Refining an Antibody Fv Against an OsmC Family Peroxiredoxin, One Round at a Time

The target is an OsmC family peroxiredoxin from Actinomycetes, and the sequence shown may be one domain of a longer protein. The binder is an antibody Fv, with a heavy chain (HC) and a light chain (LC). Every structure here is modelled, and every verdict on binding is a computer's estimate from those modelled interfaces; nothing has been measured.

Target: MSVKPLKVTVTGTSESPTKLAVSVRDFSFVIDEPAMFGGEDAGPNPVEYALASLAGCMNVVIHLVAKEQGVDLRSLRLTVQGELDPSRLMALPTENRAGFEGIELIAEFDSDASTEDLDEVLRLAGLRCPVSDNLGNATPVVVRLAAPAELEETLAAV

Starting design, HC then LC: VH: QVQLEQSGAEVKKPGSSVKVSCKASGPISKSLHISWVRQAPGQGLEWMGRIDPKNGEANYAQKFQGRVTFTADKSTATSYMELRSLKSEDTAVYYCARTDGYEDLFVMLVWGLGTTVTVSS VL: DIVMTQSPLSLPVIPGEPASISCRSSQSLLYSKTINFLDWYLQKPGQSPQLLIYLAALRYSGVPDRFSGSGSGTDFTLTISRVEAEDVGVYYCLQNLPDYPDTFGGGTKLEIK

Computed backbone of the complex, before any changes:
Amino acid sequence: MSVKPLKVTVTGTSESPTKLAVSVRDFSFVIDEPAMFGGEDAGPNPVEYALASLAGCMNVVIHLVAKEQGVDLRSLRLTVQGELDPSRLMALPTENRAGFEGIELIAEFDSDASTEDLDEVLRLAGLRCPVSDNLGNATPVVVRLAAPAELEETLAAV
Amino acid sequence: QVQLEQSGAEVKKPGSSVKVSCKASGPISKSLHISWVRQAPGQGLEWMGRIDPKNGEANYAQKFQGRVTFTADKSTATSYMELRSLKSEDTAVYYCARTDGYEDLFVMLVWGLGTTVTVSS
Amino acid sequence: DIVMTQSPLSLPVIPGEPASISCRSSQSLLYSKTINFLDWYLQKPGQSPQLLIYLAALRYSGVPDRFSGSGSGTDFTLTISRVEAEDVGVYYCLQNLPDYPDTFGGGTKLEIK
């Protein structure tokens, strides 16, 4: 028995040095920067979307695990936060890495379940969450130019 | 381009009040704040406070607490600074500044041209 | 309130030469491991102030690269690598540390010899 790998594709078209119009399936949204970083504040910035993706993924997996464990959740509120040094992003001297030093997710449950049961739900959800895995472990990132054939496919799709 | 338009010069008597307006034109960001800074003749810059026009919450420098009130009208993109119980030492140029409040960094990006307030008997 | 002390008060310079302005705060402006809540402004004669540097070292859009900011904690410096005639005016540092009222330094007047 095998399960086919899911291929997930996100495309973006630059609208300014900071603003990216993003398309995924039939959805569209804008990634931008605040005015102090030279943007128009037309949408959340890239690092905010990174944290939002963890929150979104954990929401799904928490509910899956809670159902499997017989834990009833009336509501769930998630807070995800981290700190980073913007110096490398801004081409200023730094000894620090470009990314977050660490990321914390805080879950607030409305449930009759015990703290012990809710902690177990969180632990299992963290192990199964794809975004938590990508953020907590090294994932190869390849950056390359589009090949000529790929450029022709884009033009033909219009 | 964002521009800030301030109301015109005022001559006031001691004990009265003054209300200076600051109208923002151009794109309004969600993190917009308006800061107020004054400068007495021949003196340096003095921060008075700032307001979040979205909810009307204001922070005031201790020196002005109780004498100054900031307000904002979202429908006209206009903020106001009212200074009461005027004294001769309140003679100054009053600036508003478009402030980005992203992550509580509060950077004053663009300044108005200033409003001269003269307090004399 | 956080006291900001600038030096020198007056800085006569020859065009083409470097200039350096110091700003010292009465307490640390380092908020996290890396973020310093200090901005630099220039007020040219007869004009409103304009932003030059924010977060101690970040150059605002449109500011020439001859302006640079450095320092951390309590000691900060604005450097102009090659002064031009248009750089004359009064330079102010500002701290905007969260939970404190913002405060300006007393200003440094840069003038051509």

Residues are numbered sequentially along each chain, not by an antibody numbering scheme. In the starting model, the third HC loop, CDR-H3, covers a target loop running from P34 to F37. HC D100 uses its side chain to hydrogen-bond the backbone of target A35 and M36, while HC Y102 lies against P34, M36 and F37 and hydrogen-bonds N45. HC L105, V107 and L109 add nonpolar contact with M36. At one edge, CDR-H1 meets target D41 through HC S29 and K30. On the LC side, Y54 reaches M36 and F37, T34 touches D85, and L58 touches M90. One awkward feature is HC E103, which sits near target E48, a residue of like charge. This design is the first current lead. Each mutant below is compared with the current lead of its moment.

1. K to A at position 30 and D to V at position 100, both in HC and applied together to this binder, are predicted to yield a much looser binder of the target. The current lead stays as it is. Before the change, the backbone of HC K30 hydrogen-bonds target D41, and the D100 side chain hydrogen-bonds the backbone of A35 and M36. The model cannot place the double mutant reliably on the target. Valine has no polar side chain with which to replace the aspartate's hydrogen bonds, which probably contributes, but the pair does not show how much each replacement costs.

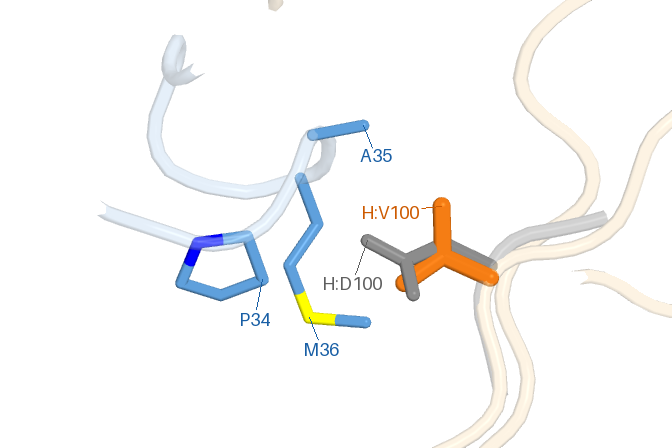
Close-up of D to V at HC position 100, laid onto the earlier design's pose, with the old side chain in gray, the new one in orange and target residues P34, A35 and M36 in blue. Throughout, dashed lines are the polar contacts of just the one model drawn; the description keeps to bonds found in a majority of the models.

2. The mutant with L to R at HC position 109 shows strongly reduced predicted binding to the target, so it is set aside. In the current lead, L109 sits in CDR-H3 and rests on target A35 and M36, a small nonpolar surface. With arginine there, the model finds no dependable placement. A likely reason is that a large, charged side chain is a poor substitute for leucine against nonpolar neighbors.

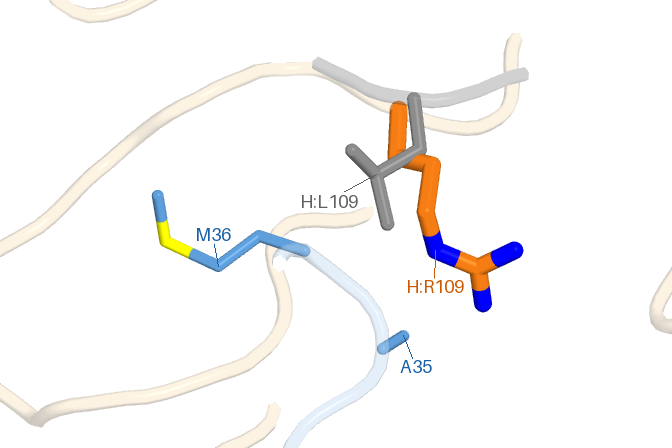
Close-up of L to R at HC position 109, with target residues A35 and M36.

3. Carrying Y to W at LC position 60, the binder is predicted to bind better than the current lead, and it becomes the new lead. Position 60 lies in CDR-L2. The original tyrosine makes no lasting contact with the target, whereas the tryptophan rests against M36. Elsewhere, HC S29 gains a hydrogen bond to target D41, while LC Y54 loses its contact with F37. The gain plausibly comes from the larger aromatic side chain covering more of the nonpolar methionine.

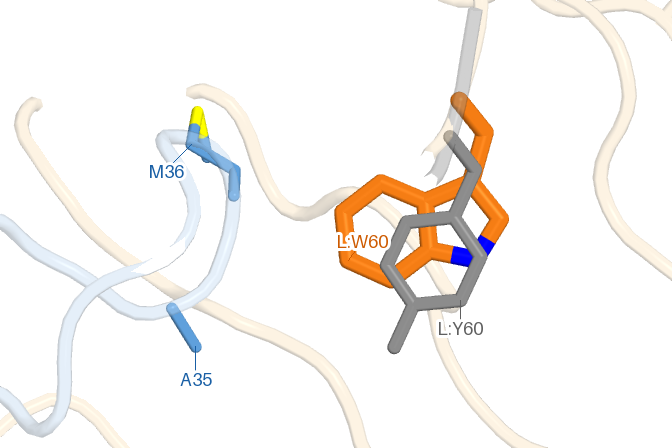
Close-up of Y to W at LC position 60, with target residues A35 and M36.

4. Following Y to I at HC position 102 and A to L at LC position 57, this binder is expected to bind the target far less tightly. The lead is unchanged. HC Y102 had been touching target P34, M36 and F37 and hydrogen-bonding N45; LC A57 made only slight contact with L92. Neither new side chain can be placed with confidence. Isoleucine lacks both the aromatic ring and the hydroxyl of tyrosine, a probable source of trouble, though the LC replacement may share the blame.

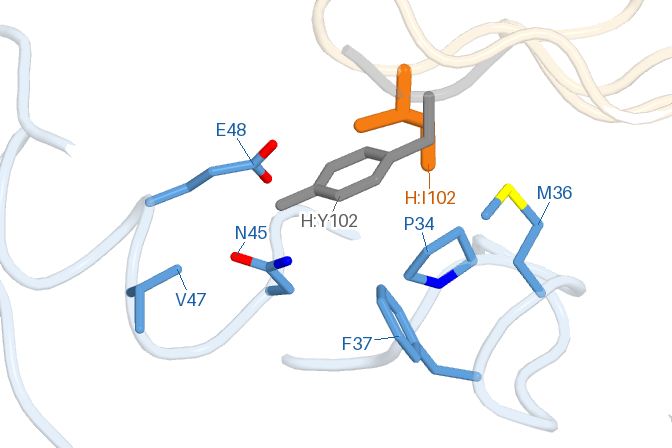
Close-up of Y to I at HC position 102, with target residues P34, M36, F37, N45, V47 and E48.

5. The binder bearing S to T at HC position 29 and T to F at LC position 34 is predicted to stick to the target better than the current lead, and both replacements are carried forward. HC T29 touches target D41, where serine had hydrogen-bonded it. LC T34 had touched only D85; F34, in CDR-L1, reaches E83, L84, D85, N96 and E101. LC K33 also forms a salt bridge with E101, and HC Y102 adds a hydrogen bond to E48. The much wider contact of phenylalanine is a reasonable explanation, but the two replacements are not separated here.

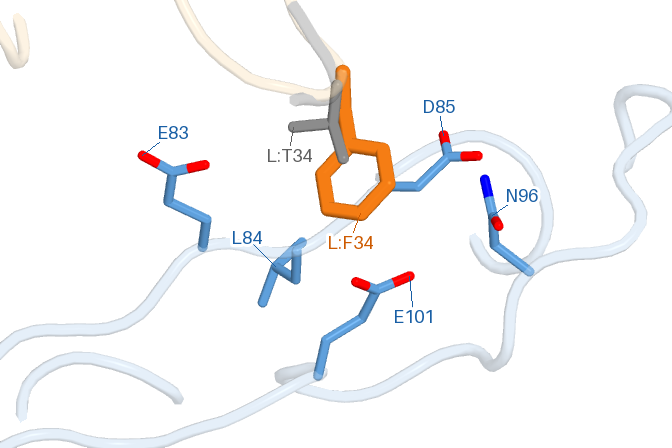
Close-up of T to F at LC position 34, with target residues E83, L84, D85, N96 and E101.

6. Y to L at HC position 102, applied to this binder, is predicted to yield a much looser binder of the target, and the lead stays put. Tyrosine had covered P34, M36 and F37 and hydrogen-bonded N45 and E48. Leucine keeps only the contact with P34. The backbone hydrogen bonds from HC K30 to target D41 and from LC K33 to E83 also disappear. This single replacement suggests that an ordinary nonpolar side chain cannot stand in for the broad, flat tyrosine.

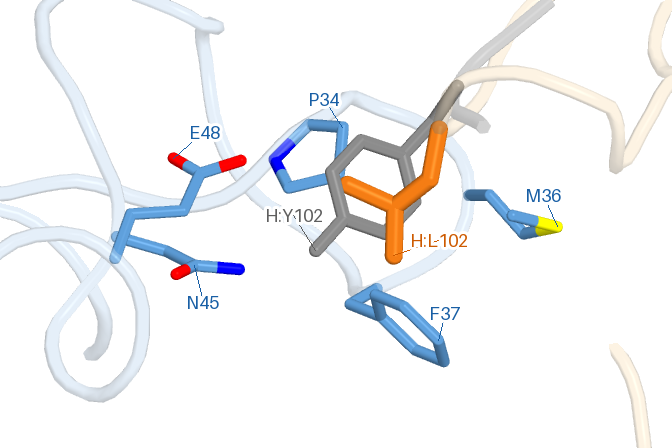
Close-up of Y to L at HC position 102, with target residues P34, M36, F37, N45 and E48.

7. The mutant with G to K at HC position 101 shows improved predicted binding to the target and becomes the new lead. Glycine had no steady contact, and lysine only grazes M36. Around it, HC Y102 now also lies against target E48 and LC I35 meets P86, while the backbone hydrogen bond from HC K30 to D41 is lost. These modest shifts do not fully explain the gain. Lysine's positive charge may suit a surface that includes acidic residues, but the model shows no salt bridge from it.

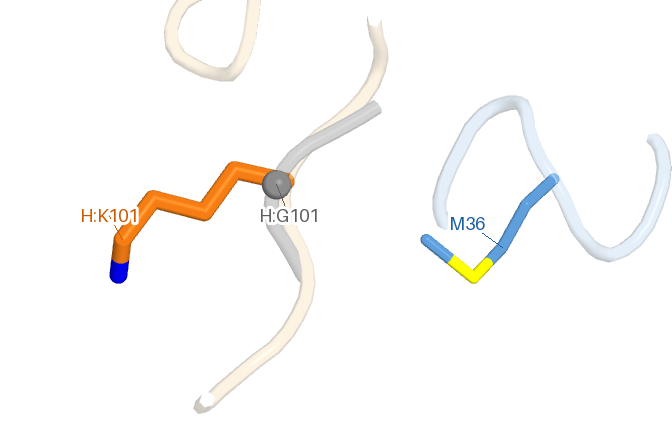
Close-up of G to K at HC position 101, with target residue M36.

8. Carrying Y to M at LC position 54, the binder is predicted to bind like the current lead, so the lead keeps its tyrosine. Y54 is a framework residue whose side chain hydrogen-bonds the backbone of M36 and lies against M36 and F37. Methionine gives up the hydrogen bond but keeps both contacts. Retained nonpolar contact probably makes up for the lost polar one.

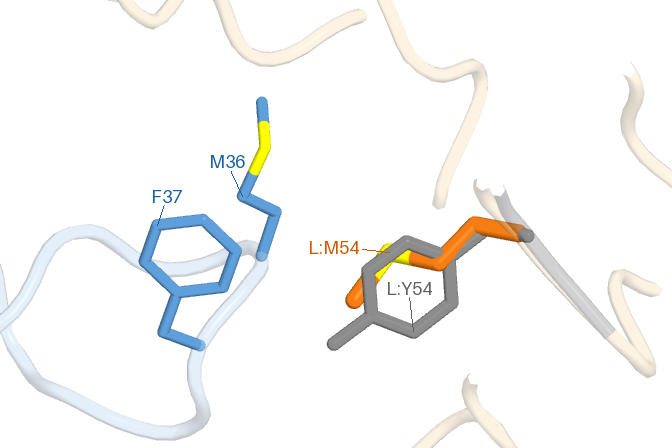
Close-up of Y to M at LC position 54, with target residues M36 and F37.

9. Following Y to F at position 102 and L to I at position 105, both in HC, this binder is expected to bind the target as tightly as the current lead, which is retained. F102 loses the hydrogen bonds to N45 and E48 yet still touches P34, M36, F37, N45 and E48. I105 rests on M36 just as leucine did, and the backbone of HC S31 gains a hydrogen bond to D41. The ring of residue 102 seems to matter more than its hydroxyl, unless the change at 105 hides a cost.

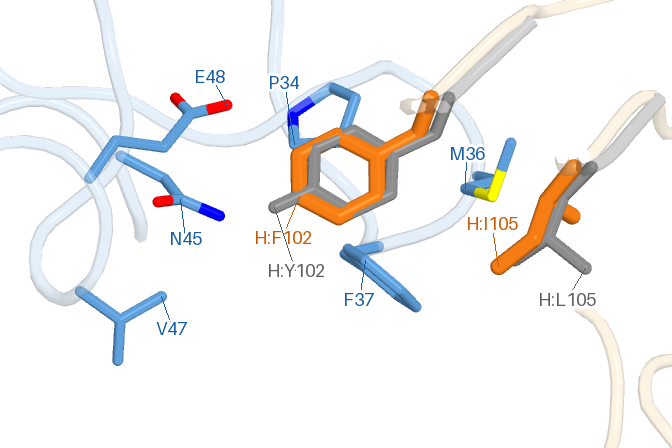
Close-up of Y to F at HC position 102 and L to I at HC position 105, with target residues P34, M36, F37, N45, V47 and E48.

10. The binder bearing L to K at HC position 109 is predicted to stick to the target far worse than the current lead, and it is dropped. Leucine's contact with A35 and M36 gives way to a hydrogen bond from lysine to the backbone of A35. Meanwhile HC D100 loses its hydrogen bonds to the backbone of A35 and M36, and HC S31 loses one to D41. A charged side chain again seems ill suited to this nonpolar spot, even when it finds a polar partner.

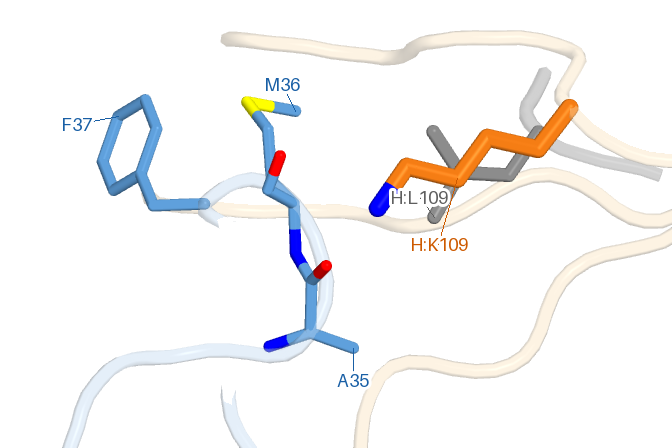
Close-up of L to K at HC position 109, with target residues A35, M36 and F37.

11. S to G at LC position 32, applied to this binder, is predicted to yield a binder equivalent to the current lead, which stays unchanged. Position 32 is in CDR-L1, and both serine and glycine make only slight contact with target E83. Next door, LC K33 comes to rest against E83. Since residue 32 contributes so little contact, losing its side chain probably matters little.

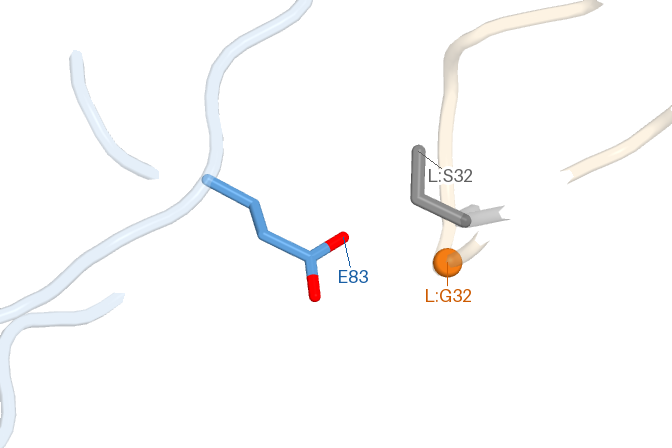
Close-up of S to G at LC position 32, with target residue E83.

12. The mutant with T to S at HC position 29 and F to S at LC position 34 shows reduced predicted binding to the target, so the lead is kept. HC S29 still touches D41, as threonine did. LC F34 had spanned E83, L84, D85, N96 and E101, but S34 only brushes D85, and the salt bridge from LC K33 to E101 is gone. The small serine's lost contact is the likelier cause, though the paired edits leave some doubt.

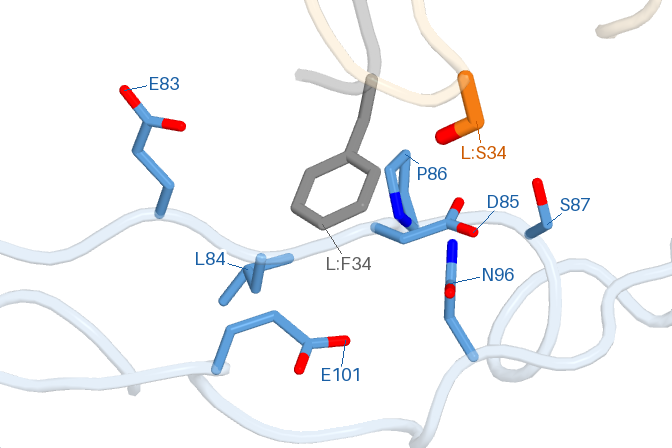
Close-up of F to S at LC position 34, with target residues E83, L84, D85, P86, S87, N96 and E101.

13. Carrying S to N at LC position 32, the binder is predicted to bind like the current lead, and serine is retained. Asparagine is larger and still polar, yet it touches E83 as lightly as serine does. With no new contact to credit, the level result is unsurprising.

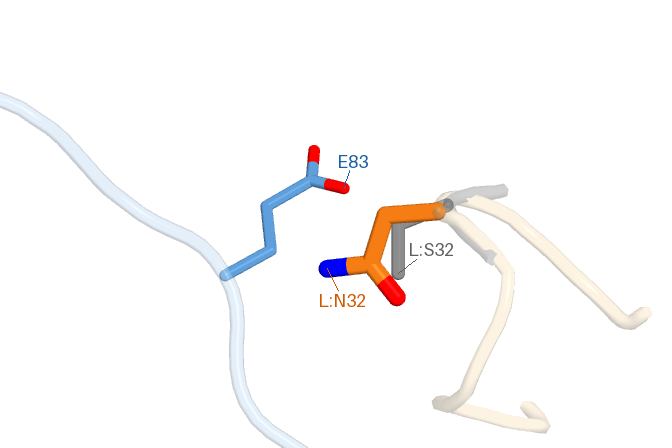
Close-up of S to N at LC position 32, with target residue E83.

14. Following L to I at HC position 105 and S to G at LC position 32, this binder is expected to bind the target more tightly, and both replacements enter the new lead. I105 keeps leucine's contact with M36. G32 still only skims E83, while LC K33 lies against that residue. Glycine alone left the prediction level, so the isoleucine or the combination may matter, but the contacts do not reveal why.

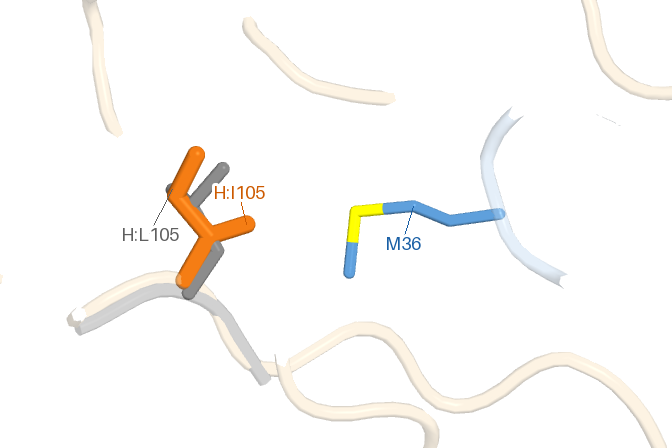
Close-up of L to I at HC position 105, with target residue M36.

15. The binder bearing F to V at LC position 34 is predicted to stick to the target worse than the current lead, which remains in place. Phenylalanine touches E83, L84, D85, N96 and E101; valine touches only D85. LC I35 also loses its contact with P86. Valine is nonpolar too, so the shortfall probably reflects its smaller size and missing ring.

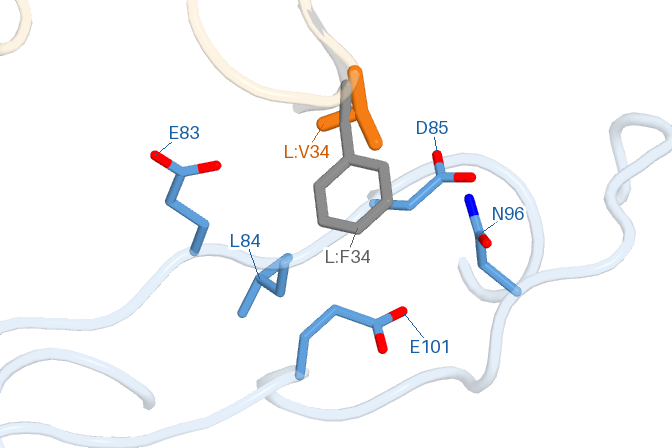
Close-up of F to V at LC position 34, with target residues E83, L84, D85, N96 and E101.

16. I to T at LC position 35, applied to this binder, is predicted to yield a binder equivalent to the current lead, which keeps isoleucine. I35 rests on target P86, and the more polar threonine makes no steady contact. The backbone of LC F34 gains a hydrogen bond to E83, which may offset that loss.

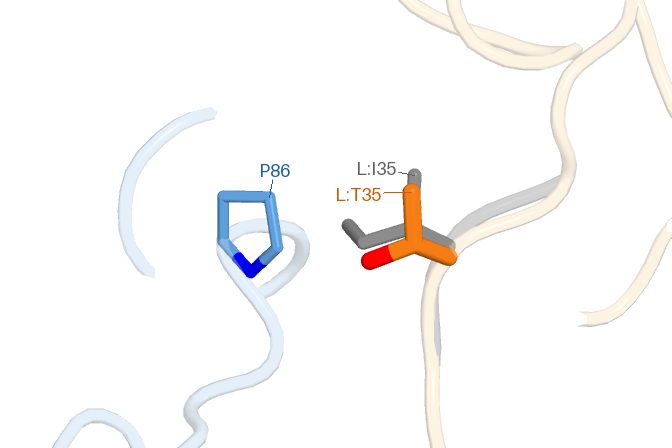
Close-up of I to T at LC position 35, with target residue P86.

The best design overall is therefore the lead set in round 14. It carries T29, K101 and I105 in HC, and G32, F34 and W60 in LC. It is predicted to bind far better than the starting design.

Final design, HC then LC: VH: QVQLEQSGAEVKKPGSSVKVSCKASGPITKSLHISWVRQAPGQGLEWMGRIDPKNGEANYAQKFQGRVTFTADKSTATSYMELRSLKSEDTAVYYCARTDKYEDIFVMLVWGLGTTVTVSS VL: DIVMTQSPLSLPVIPGEPASISCRSSQSLLYGKFINFLDWYLQKPGQSPQLLIYLAALRWSGVPDRFSGSGSGTDFTLTISRVEAEDVGVYYCLQNLPDYPDTFGGGTKLEIK

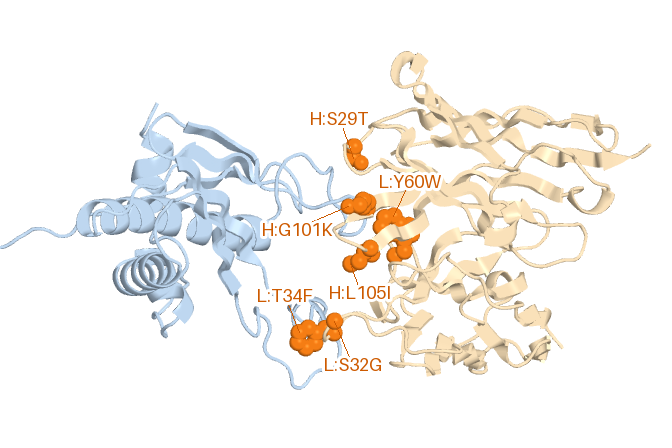
The whole final complex, with the target in pale blue, the binder in pale orange and the side chains that differ from the start as orange spheres.

What the predictions favor for this target is a broad, largely nonpolar grip on the loop from P34 to F37, backed by a second hold around E83 to D85, N96 and E101. HC 109 needs a nonpolar side chain such as leucine; arginine and lysine both carry a large predicted cost. HC 102 favors an aromatic ring. Leucine fails there on its own and isoleucine fails alongside another edit, while phenylalanine holds level when paired with isoleucine at 105. Tryptophan at LC 60 adds useful cover over M36. At LC 34, phenylalanine is favored over valine, and probably over serine and threonine, which were compared only in paired edits.

HC D100 is best kept for its hydrogen bonds to the loop's backbone, although its replacement was tried only together with K30A. Lysine at HC 101 is favored for reasons the contacts leave unclear, and isoleucine at HC 105 is at least compatible with a strong prediction. LC 32, 35 and 54 tolerate the changes tried, so they offer room for other needs. HC E103, facing the like-charged E48, was never varied and remains an open question. Above all, avoid placing charge against A35 and M36 at HC 109, or trading the broad aromatic side chains at HC 102 and LC 34 for small or aliphatic ones.